Q: The target is a cupin type-2 domain-containing protein from Bradyrhizobium.

Target sequence: MKWCLGVLIAGVLISAASAQDSPFRKELKRADLSGTNMEVITSINEIKPGDSSALHVHHGEESFYVVSGGTIELPDGKQVPFPTGTTGINRRDVPHGAFKVVGDKPIVYLSTHIVDKGVPLYDTPK

Starting minibinder: MKYYYALQYKDGDFYNVYYEKLKDGKYKVLAASKISVNSTEDKPYRAPEDSSPSKTIKEAIEEAIKELNQ

Backbone model:
């Protein structure tokens, strides 16, 4: 009975919801947003060359700051800089985050999510 | 199946564009956003339900970027 090397490719599908969240995100702080039904989550994210971030949405806003920049490959294959200091706000329900890190160093960014409590932080676009 | 995503890079800014391909072969932007390196204000775009679709993907993306820069 021979092992098929193609079995390893099927391992891309991860069954745990929190594992599908993002394998690159380390939660640093979490607190209720006072006077609301929302929460504030600050995380550090590290994506190494060869790894890809998956397309997703959040049920709230995400603010981010690139602490250590690098080069990313866009979904169309074009490679572009993603420099240190890049900042942005990913808006509720706007899909984002599908890129691959390339080059020779990780990309590190700090993110703060202000999102609805009681739902997954990462969700798939409809 | 009918929903697609484009991440565009233009003049140092990033654009998320989420769109669908309609049955008649046209394309309709559903949502878009700009991540600007050169501005402190990033604005979303959520297309109205009655917005006009585009003949090509390129036109759809260009219209979204145009809306985000107005």
């Amino acid at each position: 009975m021979k092992w098929c090397l193609g079995v390893l490719i099927a391992g891309v599908l991860i069954s745990a919801a929190s594992a599908q969240d993002s394998p690159f995100r380390k939660e640093l702080k979490r607190a209720d947003l006072s006077g609301t039904n929302m929460e504030v989550i600050t995380s550090i994210n590290e994506i190494k060359p060869g790894d890809s971030s998956a397309l997703h949405v959040h049920h709230g806003e995400e603010s981010f700051y690139v602490v250590s920049g690098g080069t990313i490959e866009l979904p169309d294959g074009k490679q572009v800089p993603f420099p240190t200091g890049t900042t942005g706000i990913n808006r509720r329900d706007v899909p984002h985050g599908a890129f691959k890190v390339v080059g020779d160093k990780p990309i590190v960014y700090l993110s703060t999510h202000i999102v609805d409590k009681g739902v997954p932080l990462y969700d798939t676009p409809k | 199946m009918k929903y697609y995503y484009a991440l565009q890079y233009k003049d140092g800014d990033f654009y998320n564009v989420y769109y669908e391909k309609l049955k008649d072969g046209k394309y309709k932007v559903l949502a878009a956003s700009k991540i600007s390196v050169n501005s402190t204000e990033d604005k979303p775009y959520r297309a109205p339900e009655d917005s006009s679709p585009s003949k090509t993907i390129k036109e759809a993306i260009e219209e979204a970027i145009k809306e985000l820069n107005q």

A: All structures and binding outcomes here come from computational prediction, not from measurement.

Q: Explain whether the mutant with binder changes A32F and I35L gains or loses predicted affinity compared with the starting design.

A: It loses predicted affinity. In the binder's third strand, A32 only grazes target V94, while I35 rests on target F64 and G88. The mutant has no reliable pose. The bulky phenylalanine or the differently branched leucine may fit poorly, but their effects can't be separated.

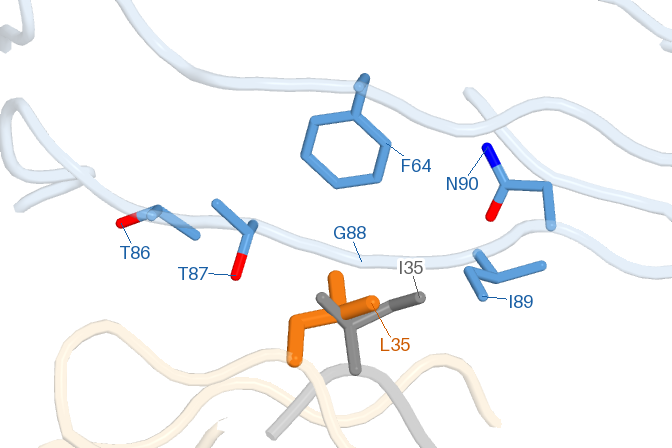
I35L near target F64 and G88, with the old side chain gray, the new one orange and target residues blue. In every panel, a dashed line is a polar contact in that particular model; some don't hold up in repeat predictions, and the text doesn't count them.

Q: Say whether Y3L with Y18W raises predicted binding.

A: It doesn't; it lowers it. Y3, in the binder's first strand, lies against target K126, and Y18, in the second, against target P95 and P125. Aromatic rings suit proline's nonpolar surface, though tryptophan needs more room than tyrosine. The mutant's placement is uncertain, and either change could be responsible.

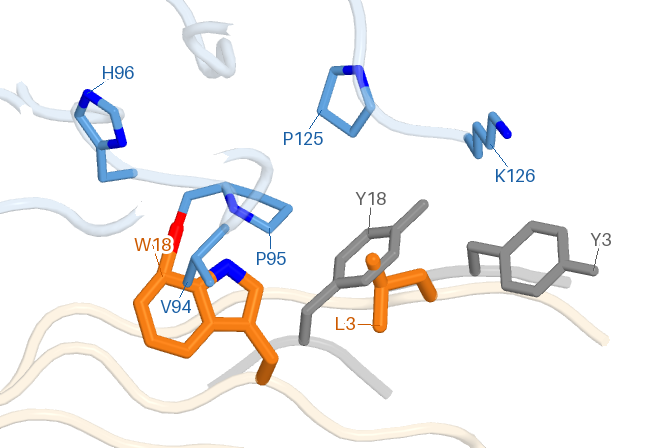
Y18W and Y3L with target P95, P125 and K126.

Q: Does Y5H leave predicted binding unchanged?

A: No, it goes down. Binder Y5 reaches from the first strand into target loop residues L55, P75, P95, H96 and A98. Histidine is smaller and more polar, so it probably fills this largely nonpolar site less well, though the model gives no dependable pose to check.

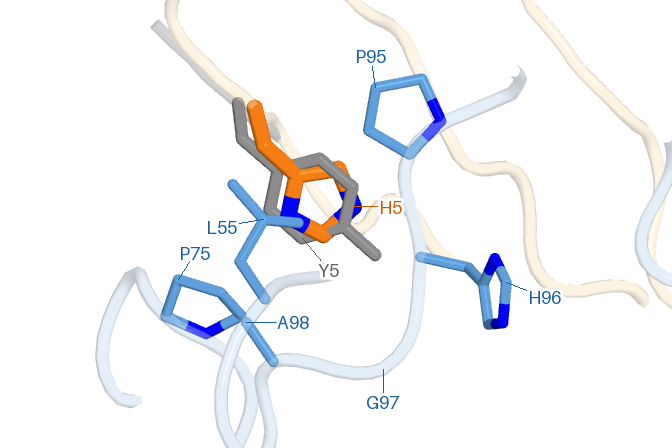
Y5H laid onto the earlier design's pose, among target L55, P75, P95, H96 and A98.

Q: Does the N16H mutant gain or lose predicted affinity?

A: It loses predicted affinity. N16, in the binder's second strand, sits against target H96. A ring may be too bulky where the compact amide fits, but the mutant isn't placed clearly enough to tell. The starting design remains the best so far.

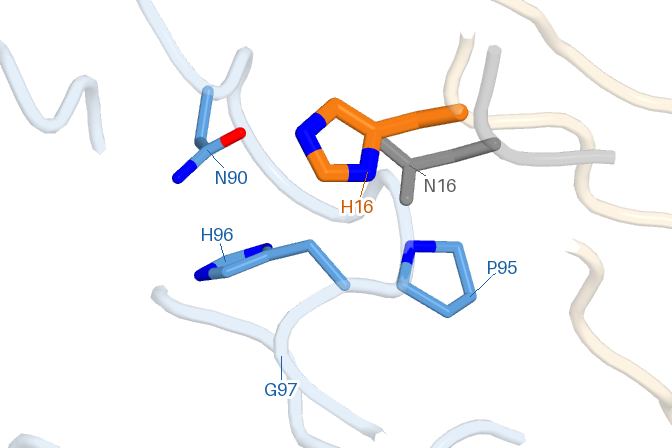
N16H beside target P95, H96 and G97.

Q: Say whether Y9Q with I65M raises predicted binding.

A: It does, by a large margin. Y9, in the binder's first strand, leans on target V80 and P81. Glutamine keeps the V80 contact, and its flexible amide hydrogen-bonds to the P81 backbone. Binder Y5 gives up target P95 but bonds to the backbone of target G97, and binder Y18 reaches target L55.

Position 65, in the binder's helix, makes no lasting target contact with either side chain. Q9 is thus the more visible explanation, but a contribution from M65 can't be excluded. Both carry forward in the best design so far.

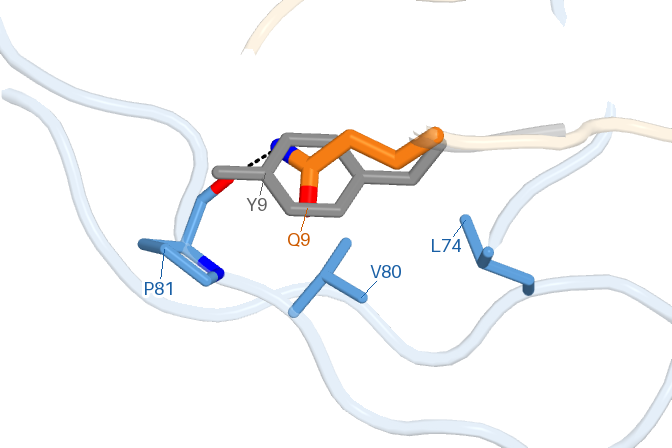
Y9Q with target L74, V80 and P81.

Q: Does Y5L with F14I leave predicted binding unchanged?

A: No, it drops sharply, and no trustworthy pose emerges. The binder loses the Y5 ring, its hydrogen bond to target G97, and the second-strand F14 ring that covers target V80 and F82. Both replacements are hydrophobic, which suggests that this alone is not enough at one or both positions.

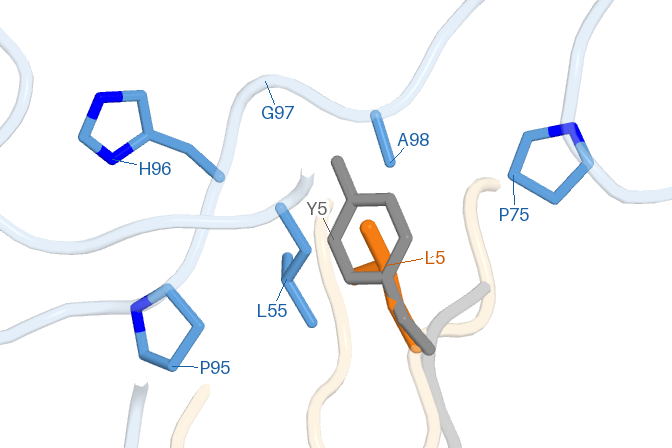
Y5L laid onto the earlier design's pose, near target L55, P75, H96 and G97.

Q: Explain whether the Y3K mutant gains or loses predicted affinity against the best design so far.

A: It gains predicted affinity. By now binder Y3 has no consistent contact with the target. Lysine lies along target K126 and hydrogen-bonds to its backbone. K126 ends the target sequence shown, and a long, positively charged side chain plausibly suits the oxygens exposed there. K3 joins Q9 and M65.

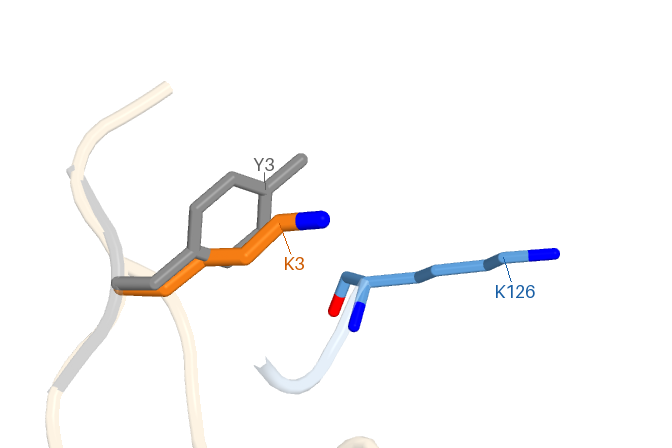
Y3K beside target K126, with the old binder laid onto the new pose.

Q: Say whether Y5S raises predicted binding.

A: It doesn't; it lowers it greatly. Binder Y5 touches target I14, L55, P75, H96 and A98 and bonds to the G97 backbone, whereas serine reaches only L55. Binder Q9 also loses its bond to target P81. Binder N16 trades its contact with target H96 for a bond to the P95 backbone, and binder R46 meets target V94, without making up the loss. Serine has a hydroxyl, but apparently needs the ring's reach and bulk too.

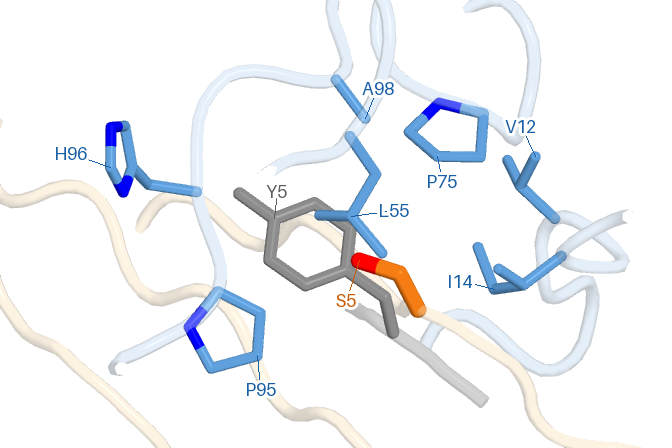
Y5S among target I14, L55, P75, H96 and A98.

Q: Does L7I with I35S leave predicted binding unchanged?

A: No, it falls steeply. In the binder's first strand, I7 meets target L74 and P75 just as L7 does. S35, however, merely brushes target F64, T86, T87 and G88, where isoleucine sits firmly on F64 and G88. The binder shifts: its S36 bonds to target T87 and its F14 reaches target P83, but its D42 loses a bond to target I89. Lost hydrophobic packing at position 35 is a plausible cause, though L7I may contribute.

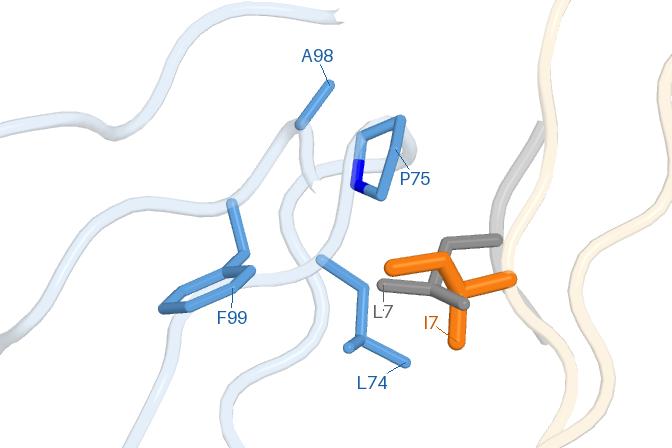
L7I with target L74, P75, A98 and F99.

Q: Does the D42N mutant gain or lose predicted affinity?

A: It loses a great deal of predicted affinity. D42, in a binder loop, hydrogen-bonds to the backbone of target I89. Asparagine makes only glancing contact with target I89 and R91, and binder Y18 comes off target L55. The two side chains are similar in size, so the charged carboxylate, a stronger hydrogen-bond acceptor, probably matters.

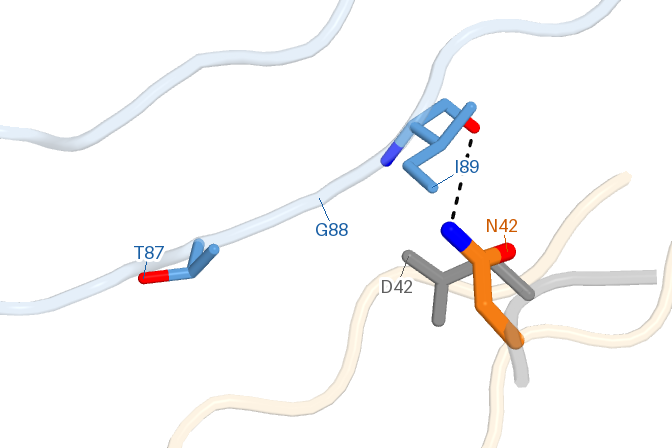
D42N beside target T87, G88 and I89.

Q: Say whether Y18P raises predicted binding.

A: It doesn't; it lowers it severely, leaving the pose unresolved. Binder Y18 lies against target L55, P95 and P125 and bonds to the K126 backbone. Proline lacks that reach and has no backbone NH for strand pairing, so it may disturb the binder's sheet as well.

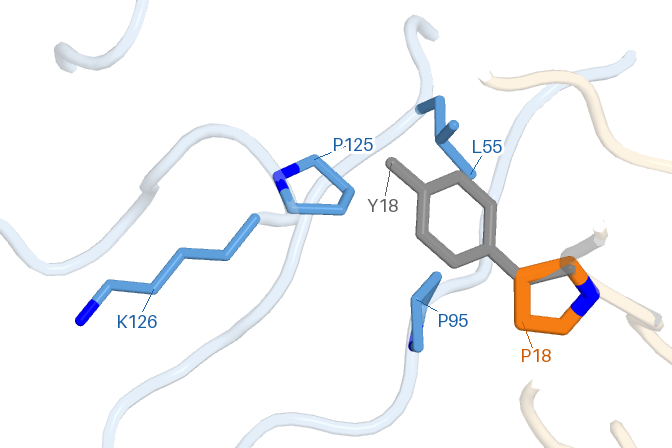
Y18P laid onto the earlier design's pose, with target L55, P95, P125 and K126.

Q: Does P44V leave predicted binding unchanged?

A: No, it rises substantially. Proline and valine both rest against target R91, so the contacts don't explain the gain. Position 44 lies in the binder's fourth strand, which valine, with its branched side chain and free backbone NH, may support better. V44 is carried forward with K3, Q9 and M65.

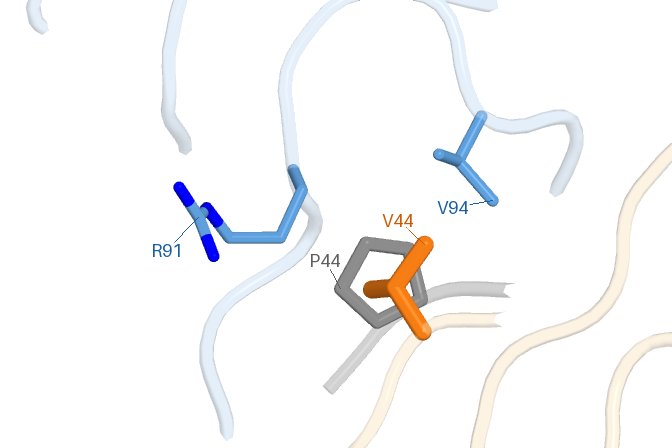
P44V with target R91 and V94.

Q: Explain whether the N16A mutant gains or loses predicted affinity against the best design so far.

A: It loses predicted affinity. Alanine doesn't keep the contact with target H96. Binder Y5 and Y18 also lose their bonds to target G97 and P125 respectively, and binder F14 leaves target V80, although binder V44 picks up target V94. With histidine also faring worse, asparagine's size and polarity seem well matched to this spot.

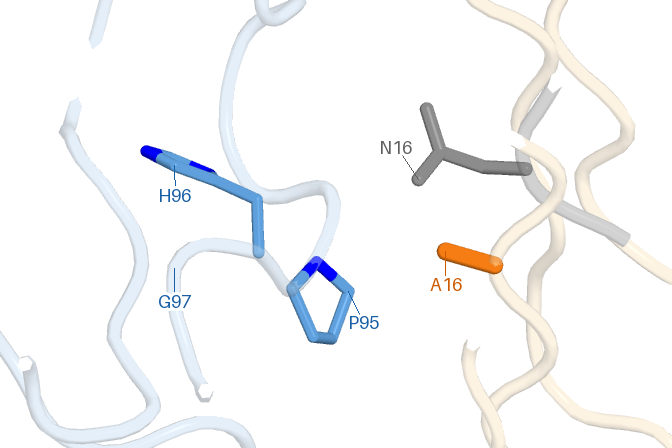
N16A beside target P95, H96 and G97.

Q: Say whether Y5V with I35V raises predicted binding.

A: It doesn't; it lowers it considerably. Binder V5 touches only target L55 and can't make tyrosine's bond to G97. Binder V35 keeps target F64 but loses G88. Elsewhere, binder F14 leaves target V80 and binder V44 gains target V94. Both shorter side chains cover less surface, and their shares of the loss are unknown, though V5 resembles S5 in its contacts.

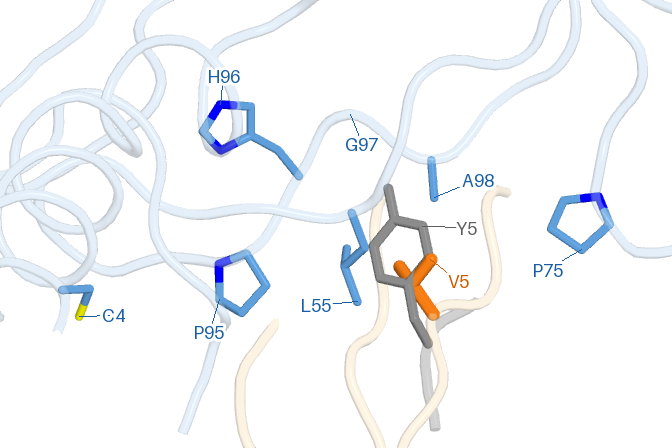
Y5V among target L55, P75, H96, G97 and A98.

Q: Does Y18V with V44I leave predicted binding unchanged?

A: No, it goes far down. Binder V18 touches target I14 and P95, but gives up L55, P125 and tyrosine's bonds to the P125 and K126 backbones. Binder I44 still meets target R91. Binder K2 and K3 find target L13 and I14 respectively, while binder Y5 loses its bond to target G97. Removing the Y18 ring and hydroxyl looks the likelier cause, but V44I isn't tested alone.

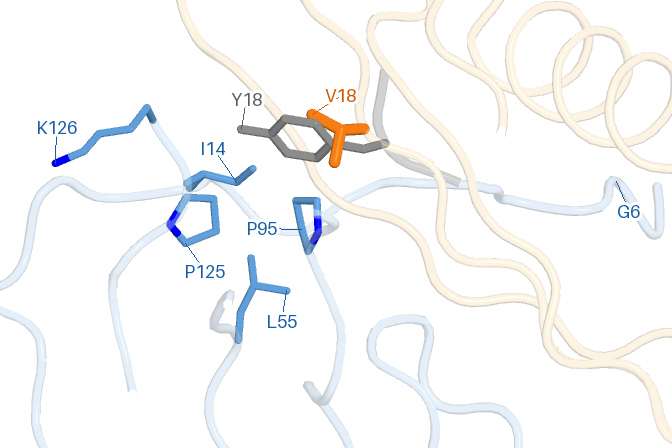
Y18V with target I14, L55, P95, P125 and K126.

Q: Does the A31F mutant gain or lose predicted affinity?

A: Neither; predicted affinity is about the same. A31, in the binder's third strand, scarcely reaches target P95. Phenylalanine settles against target V94 and P95, but binder Y18 loses its bond to the backbone of target P125. The two effects may cancel, and the change isn't kept.

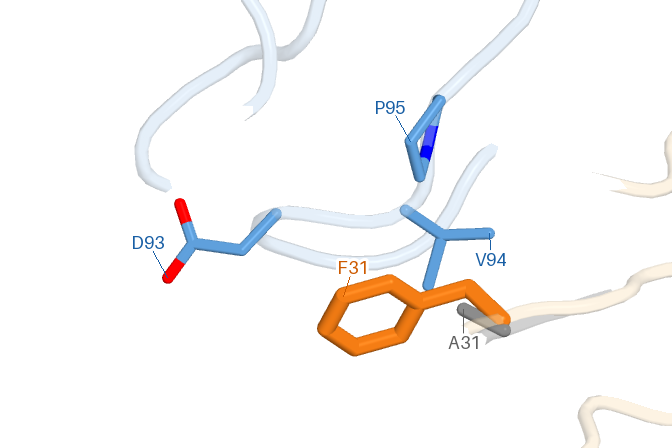
A31F beside target D93, V94 and P95.

Q: Which design is best overall?

A: The one carrying Y3K, Y9Q, P44V and I65M. It is predicted to bind far better than the starting design, and its interface is modelled with confidence.

Final sequence: MKKYYALQQKDGDFYNVYYEKLKDGKYKVLAASKISVNSTEDKVYRAPEDSSPSKTIKEAIEEAMKELNQ

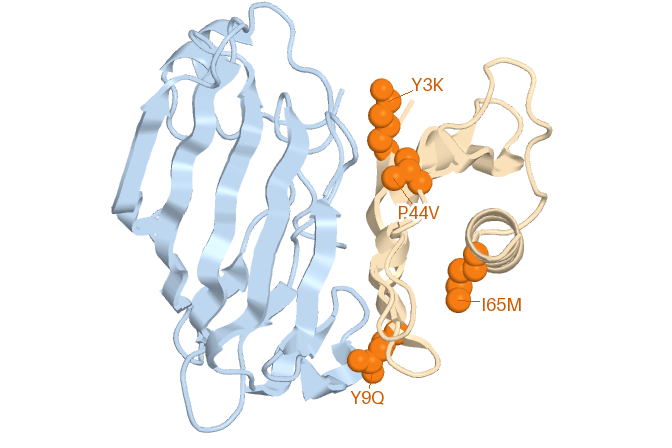
The whole final complex, with the target pale blue, the binder pale orange and side chains that differ from the start as orange spheres.

Q: What does this target want from a binder?

A: The predictions favor a sheet that combines nonpolar packing with hydrogen bonds to the target's backbone. Tyrosine is preferred at binder position 5, filling the site around target L55, P75, H96 and A98 and bonding to G97. It also suits position 18, covering target L55, P95 and P125 and bonding at the chain's end. Binder L7 on target L74 and P75, F14 on I72, V80 and F82, and I35 on F64 and G88 supply hydrophobic contact, though their replacements come only in pairs.

Around these, the predictions favor binder K3 at target K126, a compact N16 at H96, a charged D42 at I89 and strand-friendly V44 at R91. Binder Q9 bonds to target P81, though its gain is shared with M65, and binder R46 bonds to target R92 but is never varied.

They argue against smaller side chains at binder position 5, histidine or alanine at 16, asparagine at 42, and proline at strand positions 18 and 44. Extra bulk at 31 adds contact without improving predicted binding.